# Tuning a minibinder against a Synechococcales peptidase domain

The binder covers a largely hydrophobic surface of its target, where aromatic side chains project from β-strands, bordered by loops and a helical histidine. The target is a peptidase S24/S26A/S26B/S26C domain-containing protein from Synechococcales.

Target sequence: MADLPIGEPVPYRQDSLGEDLDLHAALVPNPVCTFYMRVSGNRLRQHGINDGDLMVIDRSVEPCSGHVVVVAHQGSFLLRPLLRQGEQWLLEPVRPGEVAIPLDLEVFDRSGLFGVVVHAVHHLNKPR

Starting 63-residue minibinder: MRATFTIEDRDDGFIEVVIRIERDDPRIPPTDYPFYYPATEENRANVYAAAERNAAEMVEALQ

The predicted pose of the binder on its target:
């Protein structure tokens, strides 16, 4: 591993000449497929998702192992980490005592998986 | 399950669509899901159809 100073910021520079930084275009390439949820609780903190974060969910993104996904379960949308083990897809538990939920993404009956969380927006100076 | 939506043209250059999902169980409060579109002429022309499609897909997923 490189021995970089911990906590030292690196200046950002736009690496494309003549382009303005457009955060909406950069973060939301597919607005018609994108929706937003507010996170409640800290059960996903190890995935960089904190209480009060604004989640950006893109339904056009193909789910992969390691993504946090929105899943429709019992009439509600829930956030869960998605894991592939061999040929099986699983929703990882986020509460004590939960069991992993198998998904069958290889069959066109995908009524449970709705979208991929692509960004978490955390307000550092205005917590809510 | 029932979906309704509102469309608001904001003064910051975006169109906001809020899809409200109401379940048949009255113990579950309604949930609002916002969508944001740049207020281009193409998006203005298509926003109602997109709201209808997204609302229908949400109801289908949540049943």
């Amino acid at each position: 591993m490189a021995d970089l100073p911990i906590g030292e910021p690196v200046p950002y520079r736009q690496d494309s000449l003549g382009e303005d930084l457009d955060l909406h275009a950069a973060l939301v390439p597919n607005p018609v497929c994108t929706f937003y949820m507010r996170v409640s609780g800290n059960r996903l903190r190890q995935h960089g998702i904190n209480d009060g974060d604004l989640m950006v969910i893109d339904r056009s993104v193909e789910p992969c192992s390691g993504h946090v996904v929105v899943v429709a379960h019992q009439g509600s949308f829930l956030l869960r980490p998605l894991l592939r083990q061999g040929e099986q897809w699983l929703l990882e538990p986020v509460r004590p005592g939960e069991v992993a939920i198998p998904l069958d993404l290889e069959v066109f009956d995908r009524s449970g998986l709705f979208g991929v969380v692509v960004h978490a927006v955390h307000h550092l100076n205005k917590p809510r | 399950m029932r979906a309704t939506f509102t469309i608001e043209d904001r003064d910051d250059g975006f169109i906001e669509v809020v899809i409200r999902i109401e379940r048949d169980d009255p113990r579950i409060p309604p949930t609002d899901y916002p969508f944001y579109y740049p207020a281009t002429e193409e998006n203005r022309a298509n926003v109602y159809a997109a709201a209808e499609r997204n609302a229908a897909e949400m109801v289908e997923a949540l049943q």

At the outset, the binder's third strand lies against target Thr34, Phe35 and Tyr36, while its helix reaches target Val32, Arg59, Phe77 and Phe114. Every structure and binding effect here is computed rather than measured. Each variant mutates the incumbent, the best binder so far, and is compared with it.

## Phe14Glu, Asn54Met and Leu62Val

Q: Do Phe14Glu, Asn54Met and Leu62Val make a better or a worse binder?

A: A worse one, by prediction. In the incumbent, Phe14 rests on target His24, Asn54 hydrogen-bonds to the backbone of target Val32, and Leu62 covers target Gly75, Ser76 and Phe77. The variant cannot be placed reliably. Losing hydrophobic surface at positions 14 and 62 may hurt, but no mutation can be singled out.

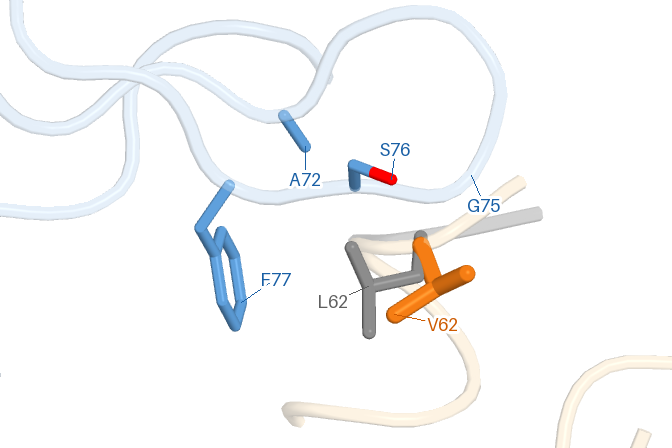
Leu62Val laid onto the earlier pose, with the old side chain gray, the new one orange, and target Ala72, Gly75, Ser76 and Phe77 blue. The close-ups each come from a single predicted structure, whose polar contacts are dashed; only those that persist from model to model count as bonds in the text.

## Tyr33Trp

Q: Does Tyr33Trp raise binding?

A: It doesn't; it lowers predicted binding. Tyr33, on the binder's third strand, nestles against target Phe35 and Phe77. With tryptophan, no dependable binding position emerges, perhaps because the larger ring fits this version of the interface poorly.

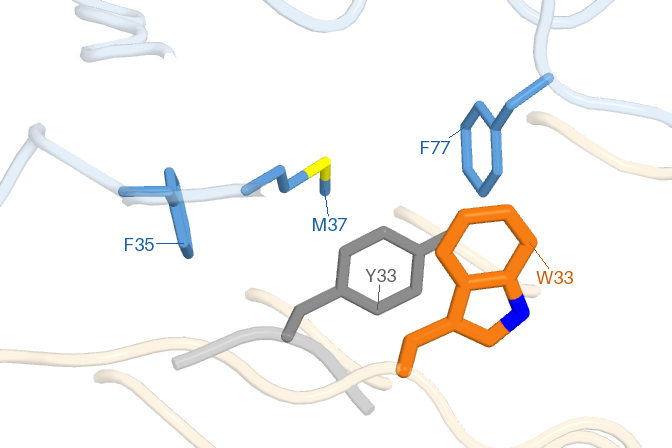
Tyr33Trp beside target Phe35, Met37 and Phe77.

## Tyr33Trp, Asn46Glu and Asn54Leu

Q: How do Tyr33Trp, Asn46Glu and Asn54Leu alter recognition of the target?

A: Predicted recognition improves, and this becomes the incumbent. Position 33 trades target Phe35 for Met37 while keeping Phe77. On the helix, Glu46 meets target Val32, where asparagine had no steady partner. Leu54 gives up a hydrogen bond to lie against target Phe35, Arg59 and Phe114, a plausible home for a nonpolar side chain.

The whole binder shifts: among other changes, its Ile19 reaches target Phe77 and its Phe14 moves from target His24 to Tyr36. Since Tyr33Trp alone fares worse, the gain appears to need one or both helix mutations.

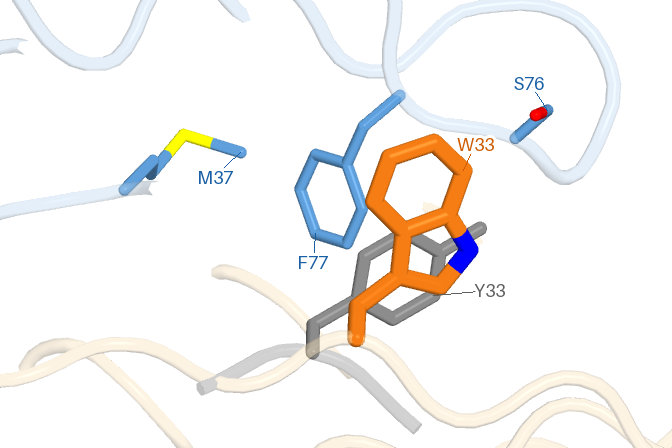
Tyr33Trp, with the old binder laid onto the new pose, near target Met37, Ser76 and Phe77.

## Ile19Phe, Ile21Tyr and Met58Phe

Q: Are Ile19Phe, Ile21Tyr and Met58Phe bad news for binding?

A: Yes, the prediction is very bad news. Beforehand, Ile19 touches target Phe77, Ile21 grazes target Gly75 and Ser76, and Met58 sits against target Phe77 and Phe114. Afterwards, the placement is uncertain. Three new rings so close together may overcrowd the interface or the binder's core.

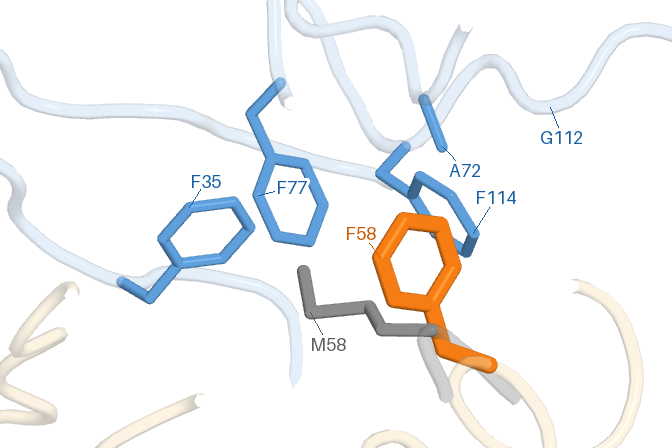
Met58Phe laid onto the earlier pose, among target Phe35, Ala72, Phe77, Gly112 and Phe114.

## Tyr37Phe

Q: Is Tyr37Phe an improvement or a regression over the incumbent?

A: A large predicted regression. Binder Tyr37 leans on target Phe35, and removing its hydroxyl leaves no trustworthy model of the complex. No hydrogen bond to the target is seen for that hydroxyl, so the contacts do not explain the loss.

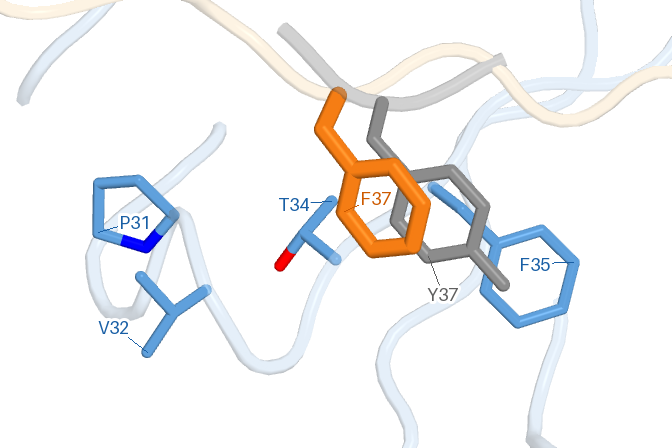
Tyr37Phe near target Pro31, Val32, Thr34 and Phe35.

## Phe35Val

Q: Does Phe35Val turn this into a better or a worse binder?

A: A better binder, as modelled, and the mutation is kept. Valine holds on to target Phe35 and Met37 but lets go of Phe77, while binder Tyr37 gains target Thr34. A compact, β-branched residue may help the strand settle in this particular design.

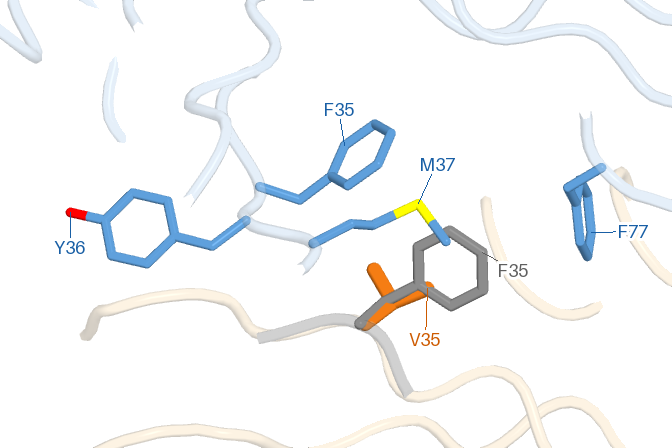
Binder Phe35Val facing target Phe35, Tyr36, Met37 and Phe77.

## Pro38Leu

Q: Can you say whether Pro38Leu raises binding?

A: It does, by a large predicted margin, and joins the incumbent. Pro38 rests on target Tyr36, whereas leucine reaches target His24; binder Phe14 also leaves target Tyr36. Proline restricts the backbone and lacks an amide hydrogen, so replacing it may relax the third strand.

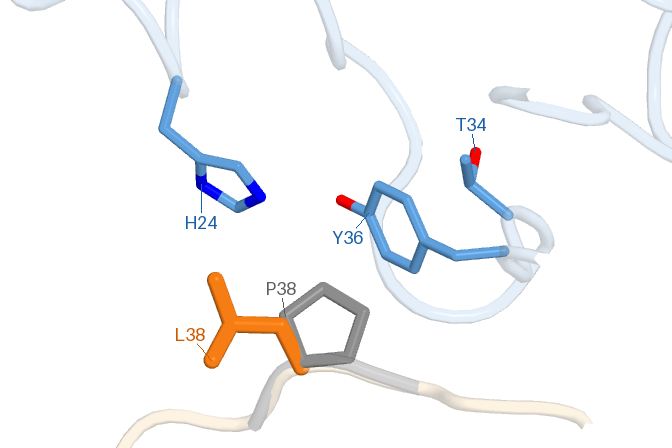
Pro38Leu with target His24, Thr34 and Tyr36.

## Val35Phe

Q: How does Val35Phe alter the way the binder recognises the target?

A: Predicted recognition is essentially unchanged, and valine stays. Both side chains contact target Phe35 and Met37, so the ring adds no partner. Valine's earlier advantage apparently depends on its surroundings, which now include Leu38.

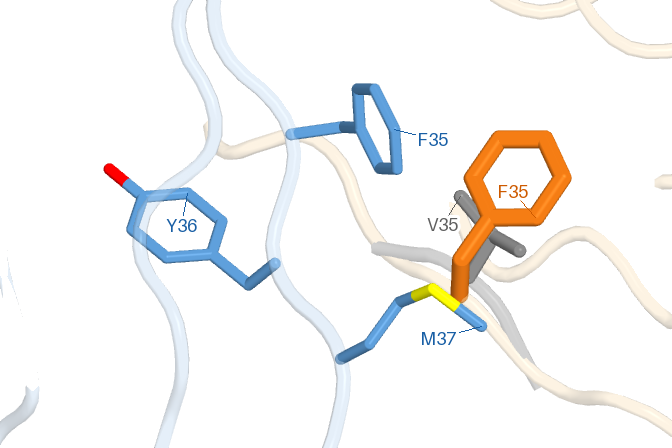
Binder Val35Phe against target Phe35, Tyr36 and Met37.

## Leu38Val

Q: May I ask whether Leu38Val is bad news for binding?

A: Neither good nor bad, according to the prediction, so leucine remains. Valine leaves target His24 for Tyr36, the partner proline had. This suggests that the earlier gain owes more to removing proline than to reaching the histidine.

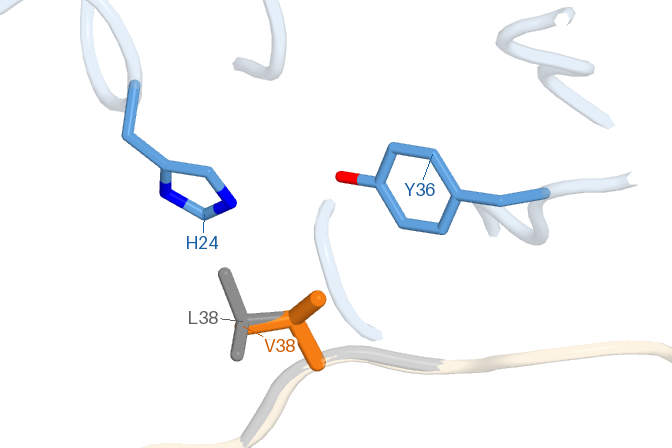
Leu38Val near target His24 and Tyr36.

## Val35Leu

Q: In terms of binding, is Val35Leu an improvement or a regression?

A: Neither; it is computed to perform on par and is not adopted. Leucine keeps target Phe35 but loses Met37. The position now seems to accept hydrophobic side chains of several shapes.

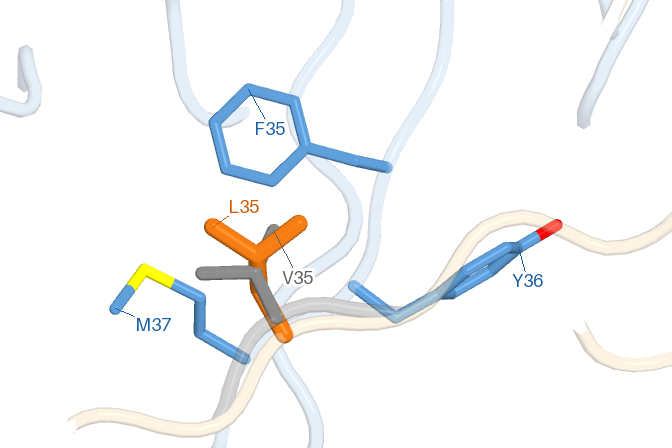
Val35Leu beside target Phe35, Tyr36 and Met37.

## Glu46Tyr

Q: Could you assess whether Glu46Tyr makes a better or a worse binder?

A: A far worse one is predicted. Glu46 lies against target Val32, presumably through its methylene groups, and the tyrosine variant finds no convincing fit. The ring may be too bulky, or the lost charge may matter.

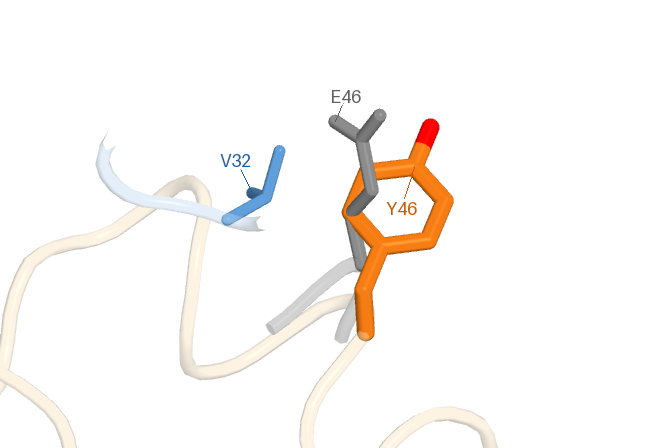
Glu46Tyr next to target Val32.

## Tyr36Met

Q: Does Tyr36Met strengthen binding?

A: It doesn't; modelled binding is flat, and tyrosine stays. Either residue touches target Tyr36 and forms a backbone-to-backbone hydrogen bond with it. Binder Trp33 also picks up target Met37 in the variant. Strand pairing uses main-chain atoms, which probably explains the tolerance.

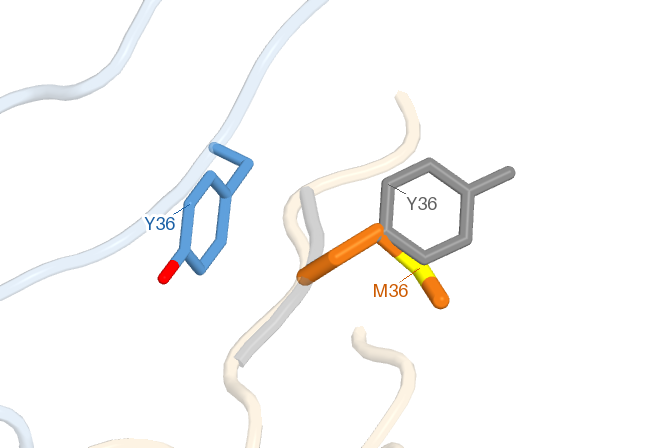
Binder Tyr36Met opposite target Tyr36.

## Leu62Pro

Q: What does Leu62Pro do to recognition?

A: Computed recognition stays about the same, and the incumbent holds. Leucine covers target Ala72, Gly75, Ser76 and Phe77, while proline only brushes Gly75 and Phe77. Binder Ile21 and Arg23 settle against target Gly75, possibly compensating. Proline usually disrupts helices, but may cost little so near the chain's end.

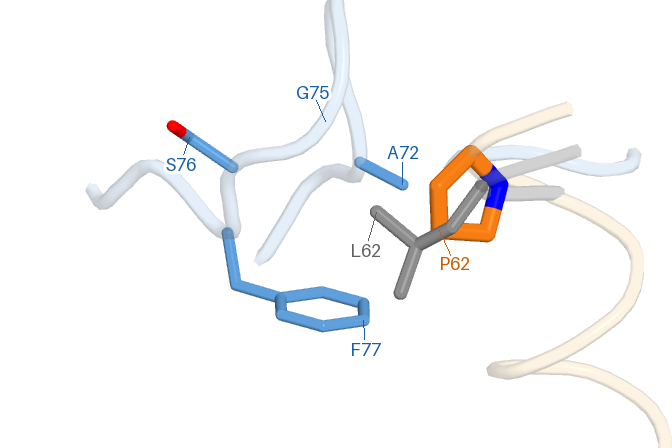
Leu62Pro by target Ala72, Gly75, Ser76 and Phe77.

## Asp9Glu, Trp33Tyr and Tyr37Phe

Q: Do Asp9Glu, Trp33Tyr and Tyr37Phe spell bad news for binding?

A: No, the predicted news is neutral, and none is carried forward. Position 9 has no lasting target contact either way. Tyr33 keeps target Ser76 and Phe77, adds Met37, and hydrogen-bonds to the Phe77 backbone. Phe37 retains target Phe35 but loses Thr34. Elsewhere, binder Leu38 gains target Tyr36 and binder Ala50 leaves target Val32.

Tyr37Phe is thus tolerated here, despite its heavy cost alone in an earlier incumbent. The new hydrogen bond may offset it, or the strand carrying Val35 and Leu38 may be more forgiving.

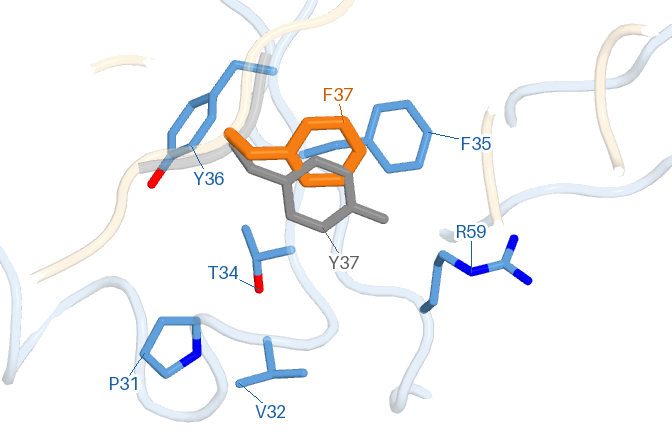
Tyr37Phe among target Pro31, Val32, Thr34, Phe35, Tyr36 and Arg59.

## Trp33Leu, Leu54Met and Met58Trp

Q: Is the variant with Trp33Leu, Leu54Met and Met58Trp an improvement or a regression?

A: A regression in predicted binding. Leu33 swaps target Ser76 for Met37 and keeps Phe77. Met54 retains target Arg59 but loses Phe35 and Phe114, while Trp58 adds target Met37 to Phe35, Phe77 and Phe114. Binder Glu57 gains target Phe114, and binder Leu62 loses target Ala72. The new contacts may not repay the packing lost at position 54, though the three effects cannot be separated.

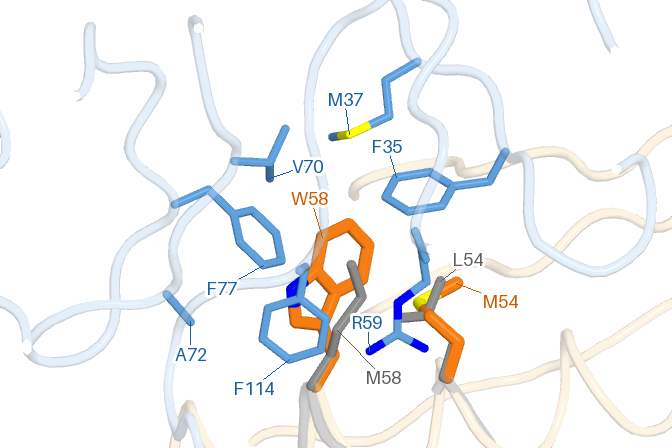
Met58Trp and Leu54Met amid target residues including Phe35, Met37, Arg59, Phe77 and Phe114.

## Glu46Asp

Q: Does Glu46Asp give a better or a worse binder?

A: Neither; expected binding stays comparable, and glutamate is retained. The shorter aspartate keeps the charge but only skims target Val32. Close contact there therefore seems less important than modest size or acidity.

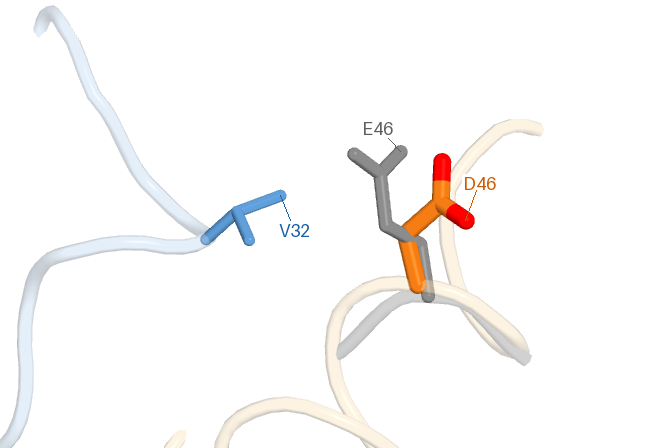
Glu46Asp near target Val32.

## What this target wants from a binder

The best design carries Tyr33Trp, Phe35Val, Pro38Leu, Asn46Glu and Asn54Leu. It is predicted to bind far better than the start, with a confidently modelled interface.

Final sequence: MRATFTIEDRDDGFIEVVIRIERDDPRIPPTDWPVYYLATEENRAEVYAAAERLAAEMVEALQ

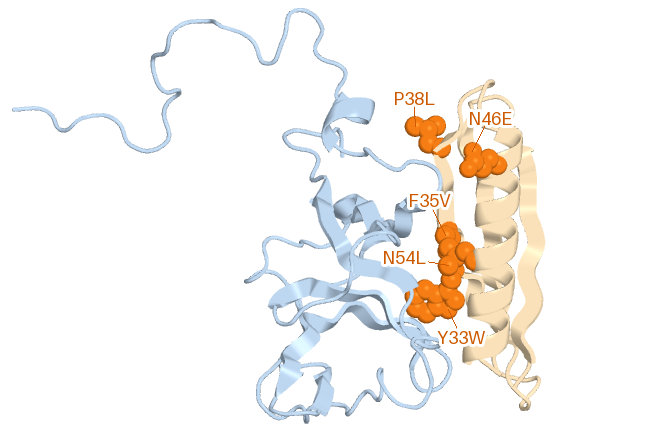
The final complex, with the target pale blue, the binder pale orange, and side chains that differ from the start as orange spheres.

The predictions favor hydrophobic cover for target Phe35, Phe77 and Phe114. The binder's helix supplies aliphatic Leu54 and Met58, beside a salt bridge from its Glu57 to target Arg59. Binder Ile19 and an aromatic residue at position 33 also meet target Phe77.

They also favor a strand paired through its backbone with target Tyr36. On that binder strand, position 35 accepts valine, leucine or phenylalanine, position 36 tyrosine or methionine, and position 38 leucine or valine, while tyrosine is the safer choice at 37. On the helix, either acidic residue suits position 46, and position 62 tolerates even proline.

The predictions argue against proline at binder position 38, tyrosine at 46, and aromatic rings introduced together at 19, 21 and 58. Mutations at 33, 35 and 37 are best judged in context, since their predicted effects change with the rest of the binder.